The target is a DUF4935 domain-containing protein from Methanomicrobia.

Target sequence: MLIAETNWLESIALAQDSAAAYLLDLADSKKIEIAVPEYSIYEADGSLNRKLIKRAEKIDDALSLLGQIAQTTHYADLCEKGREILKELKKLTLDDRTEIKRVLDEIKSMVRIIPYTSDASTRAEIMFESSSPPFKVGDCRIYASILAFLELIKEEYDSIIFYTADKEDFDHSKIHEDLRNLGVEFMFDSGTCVERVER

Starting nanobody, numbered sequentially along the chain: EVQLVESGGGVVQPGGSLRLSCAASGFRLTPYQFSWVRQAPGKGPEWVSSIYASESGTLYADSVKGRFTISRDNSKNTLYLQMNSLRPEDTALYYCARDANGRGRGYFDYSSQGTLVTVSS

The predicted pose of the binder on its target:
Amino acid sequence: MLIAETNWLESIALAQDSAAAYLLDLADSKKIEIAVPEYSIYEADGSLNRKLIKRAEKIDDALSLLGQIAQTTHYADLCEKGREILKELKKLTLDDRTEIKRVLDEIKSMVRIIPYTSDASTRAEIMFESSSPPFKVGDCRIYASILAFLELIKEEYDSIIFYTADKEDFDHSKIHEDLRNLGVEFMFDSGTCVERVER
Amino acid sequence: EVQLVESGGGVVQPGGSLRLSCAASGFRLTPYQFSWVRQAPGKGPEWVSSIYASESGTLYADSVKGRFTISRDNSKNTLYLQMNSLRPEDTALYYCARDANGRGRGYFDYSSQGTLVTVSS
Repeated sequence: MLIAETNWLESIALAQDSAAAYLLDLADSKKIEIAVPEYSIYEADGSLNRKLIKRAEKIDDALSLLGQIAQTTHYADLCEKGREILKELKKLTLDDRTEIKRVLDEIKSMVRIIPYTSDASTRAEIMFESSSPPFKVGDCRIYASILAFLELIKEEYDSIIFYTADKEDFDHSKIHEDLRNLGVEFMFDSGTCVERVER
Repeated sequence: EVQLVESGGGVVQPGGSLRLSCAASGFRLTPYQFSWVRQAPGKGPEWVSSIYASESGTLYADSVKGRFTISRDNSKNTLYLQMNSLRPEDTALYYCARDANGRGRGYFDYSSQGTLVTVSS
């Protein structure tokens, strides 16, 4: 069993990590089982949507710049071609919001969903209010969901791995101790995960 | 100025229904995720429901699943909570909030003041 969170989902949706995508292919072919917190899917939705809107805003800034440069007559033809390309890129960027929904729905069909329950929400609030790792409220919601899930399924699996690329937020001694006590391997690299699950 | 203003609270009998609205001003709903939170008298805040930015999904607390429906209308810049089959334990101050992305130290970066929902005979 491999447990992955928001950063894995984002890396797949942005096509930025071939090892992360390979892990999804293994899950789709039922060679491994991947579980993902429901809250991680929610968090990835928000992050990806904001990235696309910020990109569209940067394209608008570039269109404005080309409009200023085009006031010089000998640049006008080149600037008009550039503006046509940027307008099409902006349209494609905004249309990609539908693609976010499709990609997340596809991933949901290939993985086991760790539910975001009232119990997980309460546990996360206690973590956050007591300044316990992983500190940030979104990470606390994810981690609390994972802990609640591990209590239910720990004896069902011979090997459980928690993978996150987010060392800054999750690489803390308290979390290492929790996972060690639950018999869960803790990994920060998708390539290492591929090597481990293929042994 | 960024504001969230809720309405639709009141007194209702057990088994009844209410629809809460949350109107946003100073920003567009479109890129953001939102939650409904409730606080019963003498208790801490309890998360109720959340809605995706992509409109692809929703999250519900176990205690409200199947009875409550969160929705949004981006053209009206308004978030909704439809509450059906209300129970006395649903009595609380309900407020809507914009999620702070989970990357910050707070739960929400903006929230409404709250509207009281009372479920009693």

All structures and outcomes here are computed predictions, and none has been tested experimentally.

The first mutant changes nanobody Ser54 to Asn and Arg105 to Met, for a predicted loss in binding against the starting design, which remains the reference (the best design so far). Ser54, in CDR2, hydrogen-bonds to target Asp45 through its side chain and backbone, while framework Arg105 only grazes target Phe128. The mutant cannot be placed reliably on the target, and the effects of its edits cannot be separated.

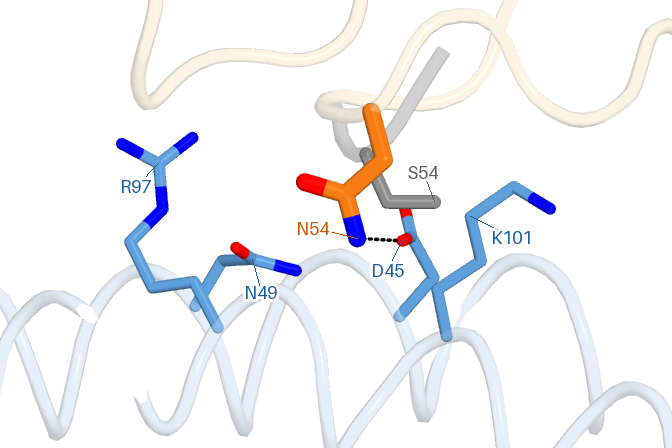
Ser54 to Asn beside target Asp45 and Asn49, with the old side chain gray, the new one orange and target residues blue. In every panel, a dashed line is a polar contact in that particular model; only those that persist from model to model count as bonds in the text.

Ser54 to Arg alone is predicted to weaken binding greatly. No dependable binding arrangement emerges. The small serine hydroxyl probably fits against target Asp45 in a way that a long arginine cannot, despite its complementary charge.

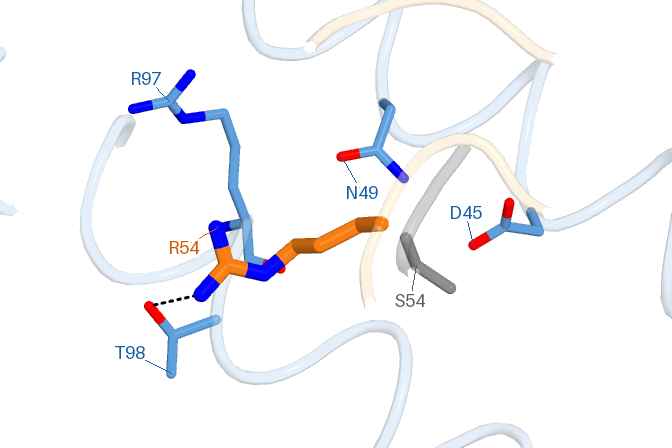
Ser54 to Arg near target Asp45, Asn49, Arg97 and Thr98.

Changing Phe34 to Ser in CDR1 gives a large predicted loss and leaves the nanobody's placement uncertain. Phe34 only brushes target Tyr42, so its contacts do not explain this. The aromatic ring may instead support the nanobody's own fold.

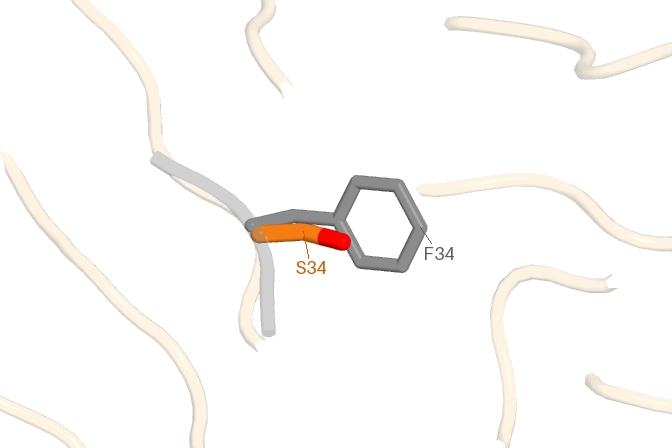
Phe34 to Ser, with the mutant overlaid on the reference pose.

The next mutant combines Leu59 to Met in CDR2 with Tyr107 to Ser in the framework, and is predicted to strengthen binding. Met59 keeps leucine's contacts with target Glu38 and Tyr42, and its longer, flexible chain also reaches Tyr116. Where Tyr107 rests against target Glu125, Val137 and Arg141, serine makes a hydrogen bond to Arg141. Nanobody Asp62 also gains contact with target Thr117. Either edit could be responsible, and both pass into the new reference.

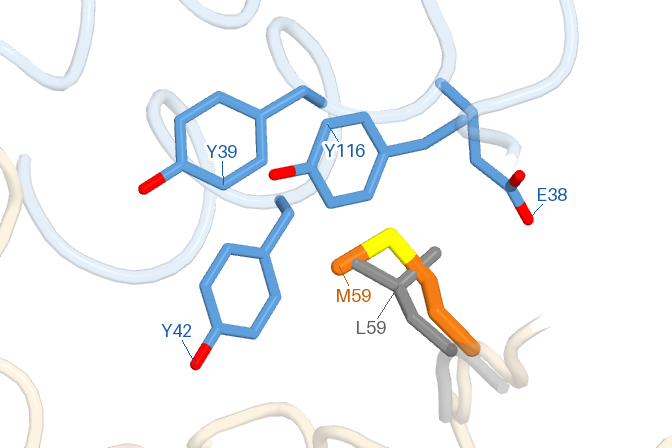
Leu59 to Met among target Glu38, Tyr39, Tyr42 and Tyr116.

Gln33 to Gly, in CDR1, brings a predicted gain and is carried forward. The glutamine lies against target Tyr42 and Gly46 and hydrogen-bonds to Asp45 and the Tyr42 backbone, whereas glycine hardly reaches Tyr42. The nanobody shifts, however: its Pro31 and Tyr32 settle against target Arg50, and the Pro31 backbone forms a hydrogen bond to that arginine. Nanobody Ala53 loses contact with target Asn49, as does Asp62 with target Thr117 and Ser118. Removing the side chain seems to allow a better overall fit, worth more than the bonds given up.

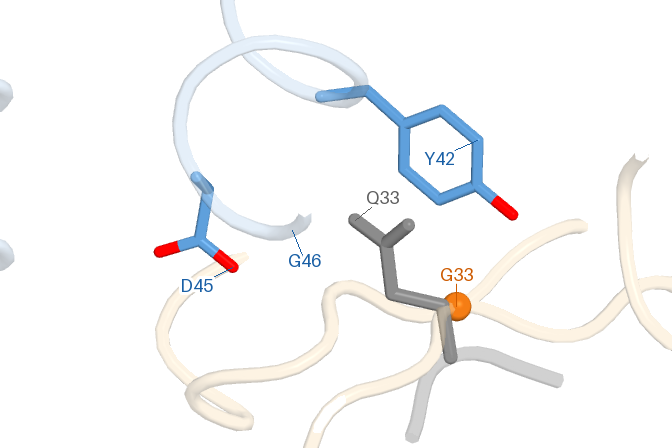
Gln33 to Gly beside target Tyr42, Asp45 and Gly46.

Returning Met59 to Leu while changing Ser107 to Glu produces a large predicted loss. Leu59 no longer reaches target Tyr116, and nanobody Trp47 loses contact with target Thr117. In the current reference, Ser107 hydrogen-bonds to target Glu125 and, through its backbone, to Arg141. Glu107 contacts target Val137 and forms a salt bridge with Arg141, but also puts its negative charge close to Glu125. Repulsion may outweigh the salt bridge, though this mutant isolates neither edit.

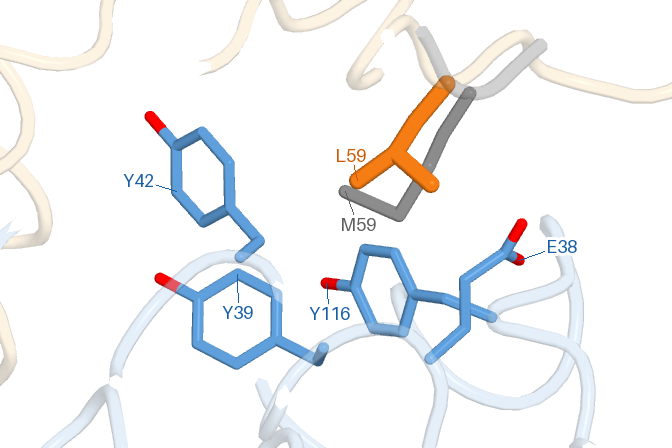
Met59 to Leu near target Glu38, Tyr42 and Tyr116.

Together, Ser35 to Met in CDR1 and Ser54 to Arg are predicted to weaken binding sharply, with no reliable placement on the target. Ser35 has only marginal contact with target Tyr42, while Ser54 bonds to target Asp45. Since Arg54 alone gives a large loss in the starting design, it may suffice here, and little can be concluded about Met35.

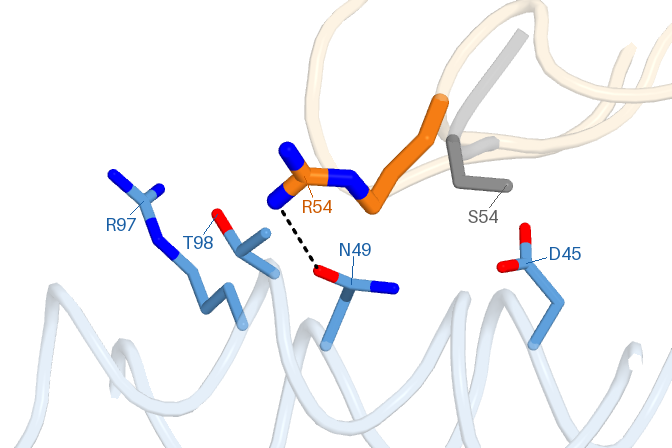
Ser54 to Arg with target Asp45, Asn49 and Arg97.

Ser107 to Gly leaves predicted binding about unchanged, and the reference keeps serine. Glycine gives up the hydrogen bonds to target Glu125 and Arg141 and merely skims Phe128 and Val137. Those bonds apparently add little net benefit, perhaps because water can satisfy the same polar groups.

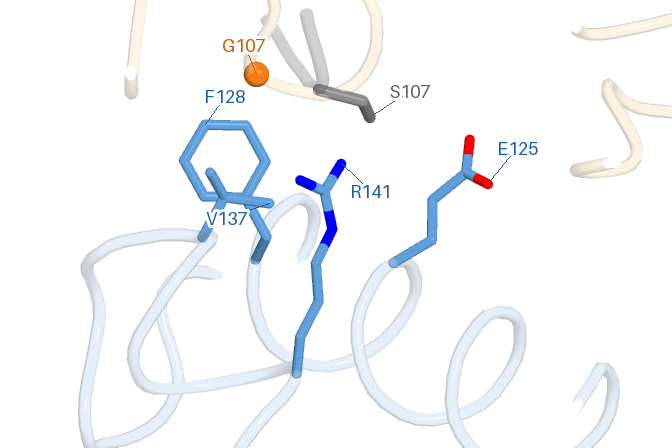
Ser107 to Gly among target Glu125, Phe128, Val137 and Arg141.

The framework edit Phe108 to Tyr is predicted to strengthen binding, and this mutant becomes the reference. Phenylalanine scarcely meets target Arg141, while tyrosine packs against it. The added hydroxyl may extend or reposition the ring enough to engage the arginine, which seems to outweigh a lost hydrogen bond between nanobody Asp99 and target Tyr39.

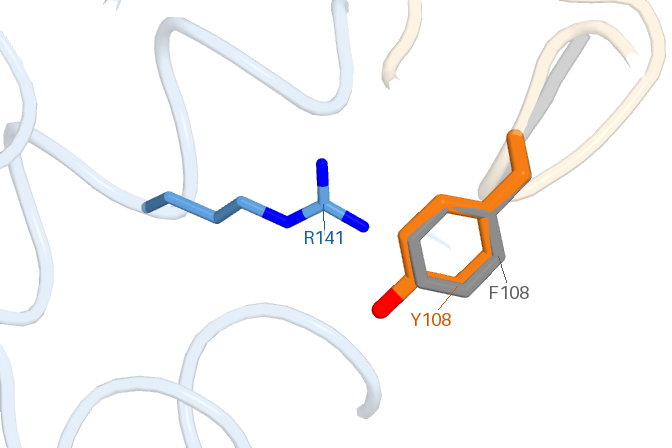
Phe108 to Tyr beside target Arg141.

With Tyr52 to Asp in CDR2 and Gly106 to Met in the framework, the predicted loss is large and the binding geometry is unresolved. Tyr52 lies across target Ile41, Tyr42 and Asp45, whereas Gly106 is only in light contact with target Phe128 and Val137. Aspartate removes the ring and could repel Asp45, and methionine could crowd its neighbours, but their shares are unknown.

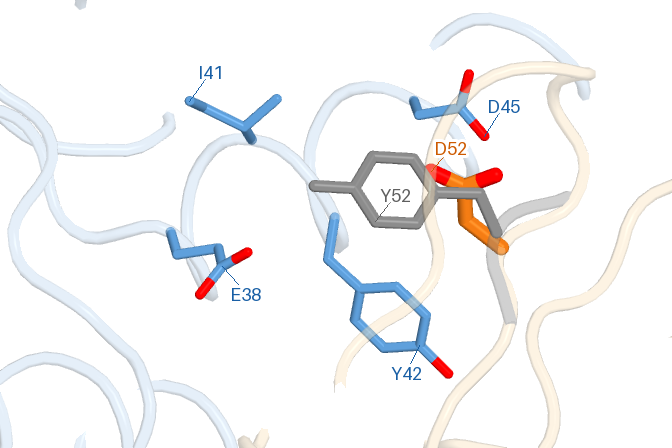
Tyr52 to Asp overlaid on the reference pose, with target Glu38, Ile41, Tyr42 and Asp45.

Pairing Pro31 to Val in CDR1 with Tyr108 to Phe is predicted to weaken binding. Val31 retains proline's packing with target Arg50 and Ile53 but lacks its backbone hydrogen bond to Arg50, and Phe108 falls back to a faint contact with target Arg141. Undoing the earlier gain at position 108 could explain the result, so the cost of valine is unclear.

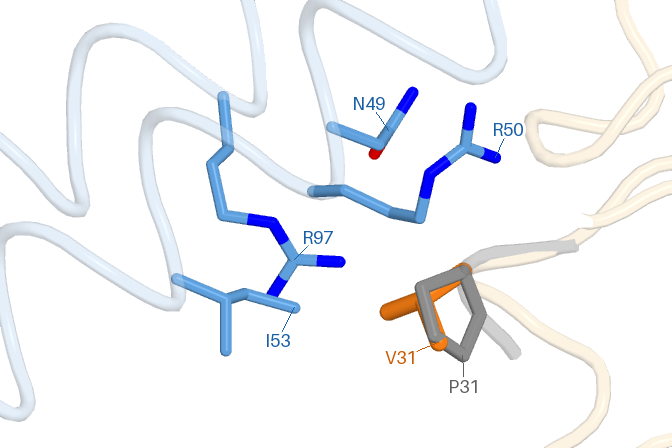
Pro31 to Val near target Asn49, Arg50 and Ile53.

On its own, Ser107 to Glu causes a large predicted loss. Serine's hydrogen bonds give way to a carboxylate close to target Glu125, this time without a salt bridge. Nanobody Tyr108 also loses its packing with target Arg141, and Pro31 its backbone bond to target Arg50. Because glycine is tolerated here, the likely cause is the added negative charge, possibly with its bulk, rather than the missing hydroxyl.

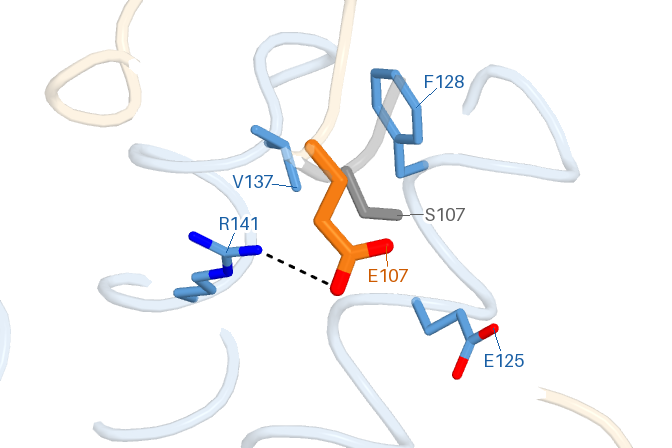
Ser107 to Glu with target Glu125, Phe128, Val137 and Arg141.

A mutant carrying Thr30 to Ala in CDR1 and Tyr108 to Phe shows a predicted loss. Thr30 just reaches target Arg97, and alanine makes no consistent contact. Phe108 again has little hold on target Arg141, which may be enough to account for the outcome, although Ala30 could contribute.

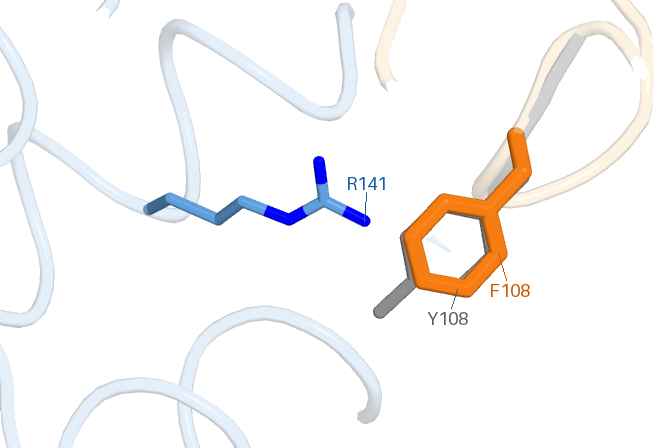
Tyr108 to Phe beside target Arg141.

Tyr108 to Val is predicted to weaken binding. Tyrosine's packing with target Arg141 disappears, and valine finds no lasting contact to replace it. Its short, branched side chain probably cannot span the gap.

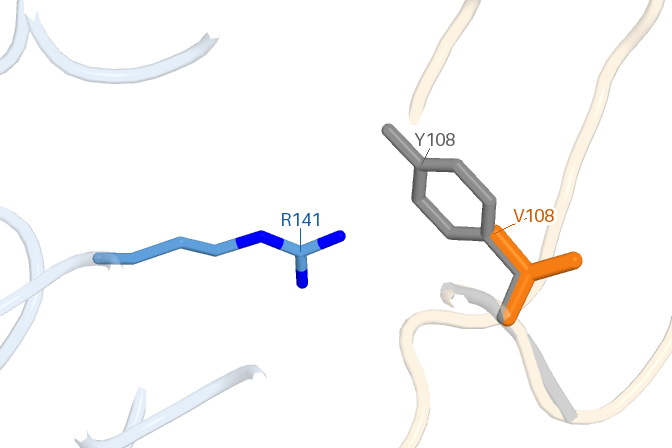
Tyr108 to Val near target Arg141.

For Tyr52 to Thr, the result is a large predicted loss, and no convincing complex is modelled. Threonine keeps a hydroxyl but has no broad ring to cover target Ile41, Tyr42 and Asp45. This single, uncharged replacement suggests that the packing of the ring itself matters.

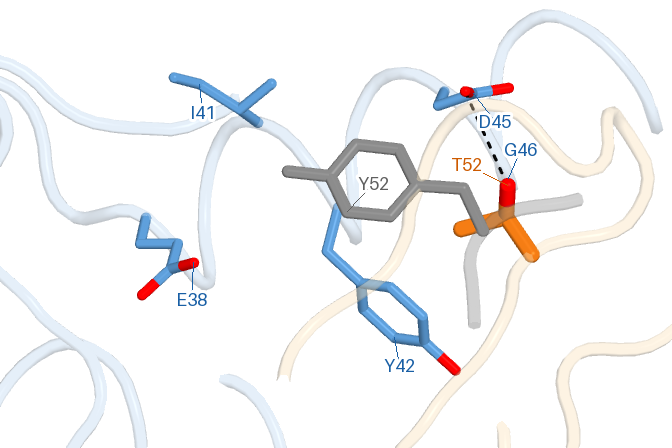
Tyr52 to Thr among target Ile41, Tyr42 and Asp45.

Gly33 to Tyr, combined with Ile51 to Met in CDR2, is predicted to weaken binding severely. Both original residues touch target Tyr42 only lightly, and the mutant has no trustworthy placement from which to read new contacts. A bulky tyrosine may obstruct the fit that glycine allows, consistent with the gain on removing glutamine, but Met51 could also be at fault.

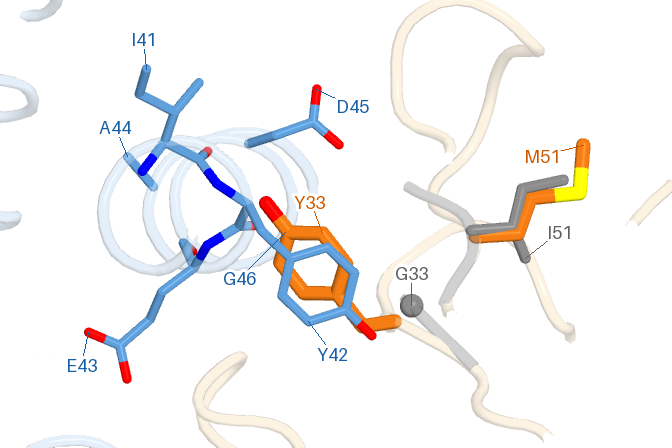
Gly33 to Tyr and Ile51 to Met overlaid on the reference pose, with target Tyr42, Asp45 and Gly46.

The best design overall carries Gln33 to Gly, Leu59 to Met, Tyr107 to Ser and Phe108 to Tyr. It shows a large predicted gain over the start, and its interface is modelled with confidence.

Final nanobody: EVQLVESGGGVVQPGGSLRLSCAASGFRLTPYGFSWVRQAPGKGPEWVSSIYASESGTMYADSVKGRFTISRDNSKNTLYLQMNSLRPEDTALYYCARDANGRGRGSYDYSSQGTLVTVSS

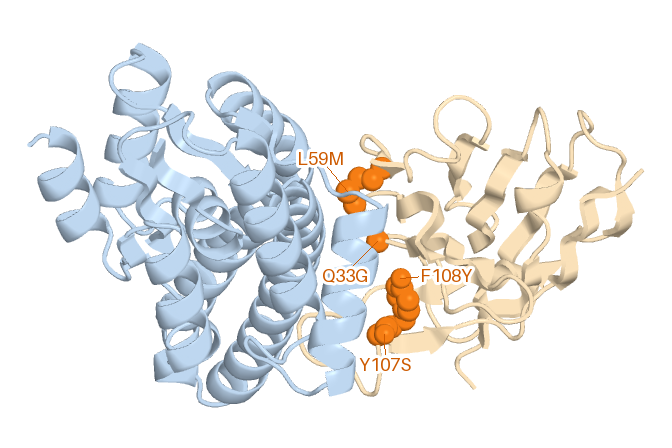
The final complex, with the target pale blue, the nanobody pale orange and side chains that differ from the start as orange spheres.

The predictions favor a binder anchored on the helical surface around target Tyr42 and Asp45. On the nanobody, that means an aromatic Tyr52 for packing and a small Ser54 that, with the Ala53 backbone, hydrogen-bonds to Asp45. Nanobody Ser50, Met59 and the CDR3 residue Asp99 also surround Tyr42, with methionine reaching on to target Tyr116, though its benefit is never isolated. Glycine is preferred at position 33, apparently letting Pro31 and Tyr32 meet target Arg50. Near target Glu125 and Arg141, the favored pairing is a small, uncharged residue at nanobody position 107 and tyrosine at 108.

The predictions argue against glutamate at 107, arginine at 54, losing the ring at 52 and probably any bulk at 33. They also favor keeping Phe34, whose backbone bonds to target Tyr42 in the final design and whose side chain may hold the fold in shape.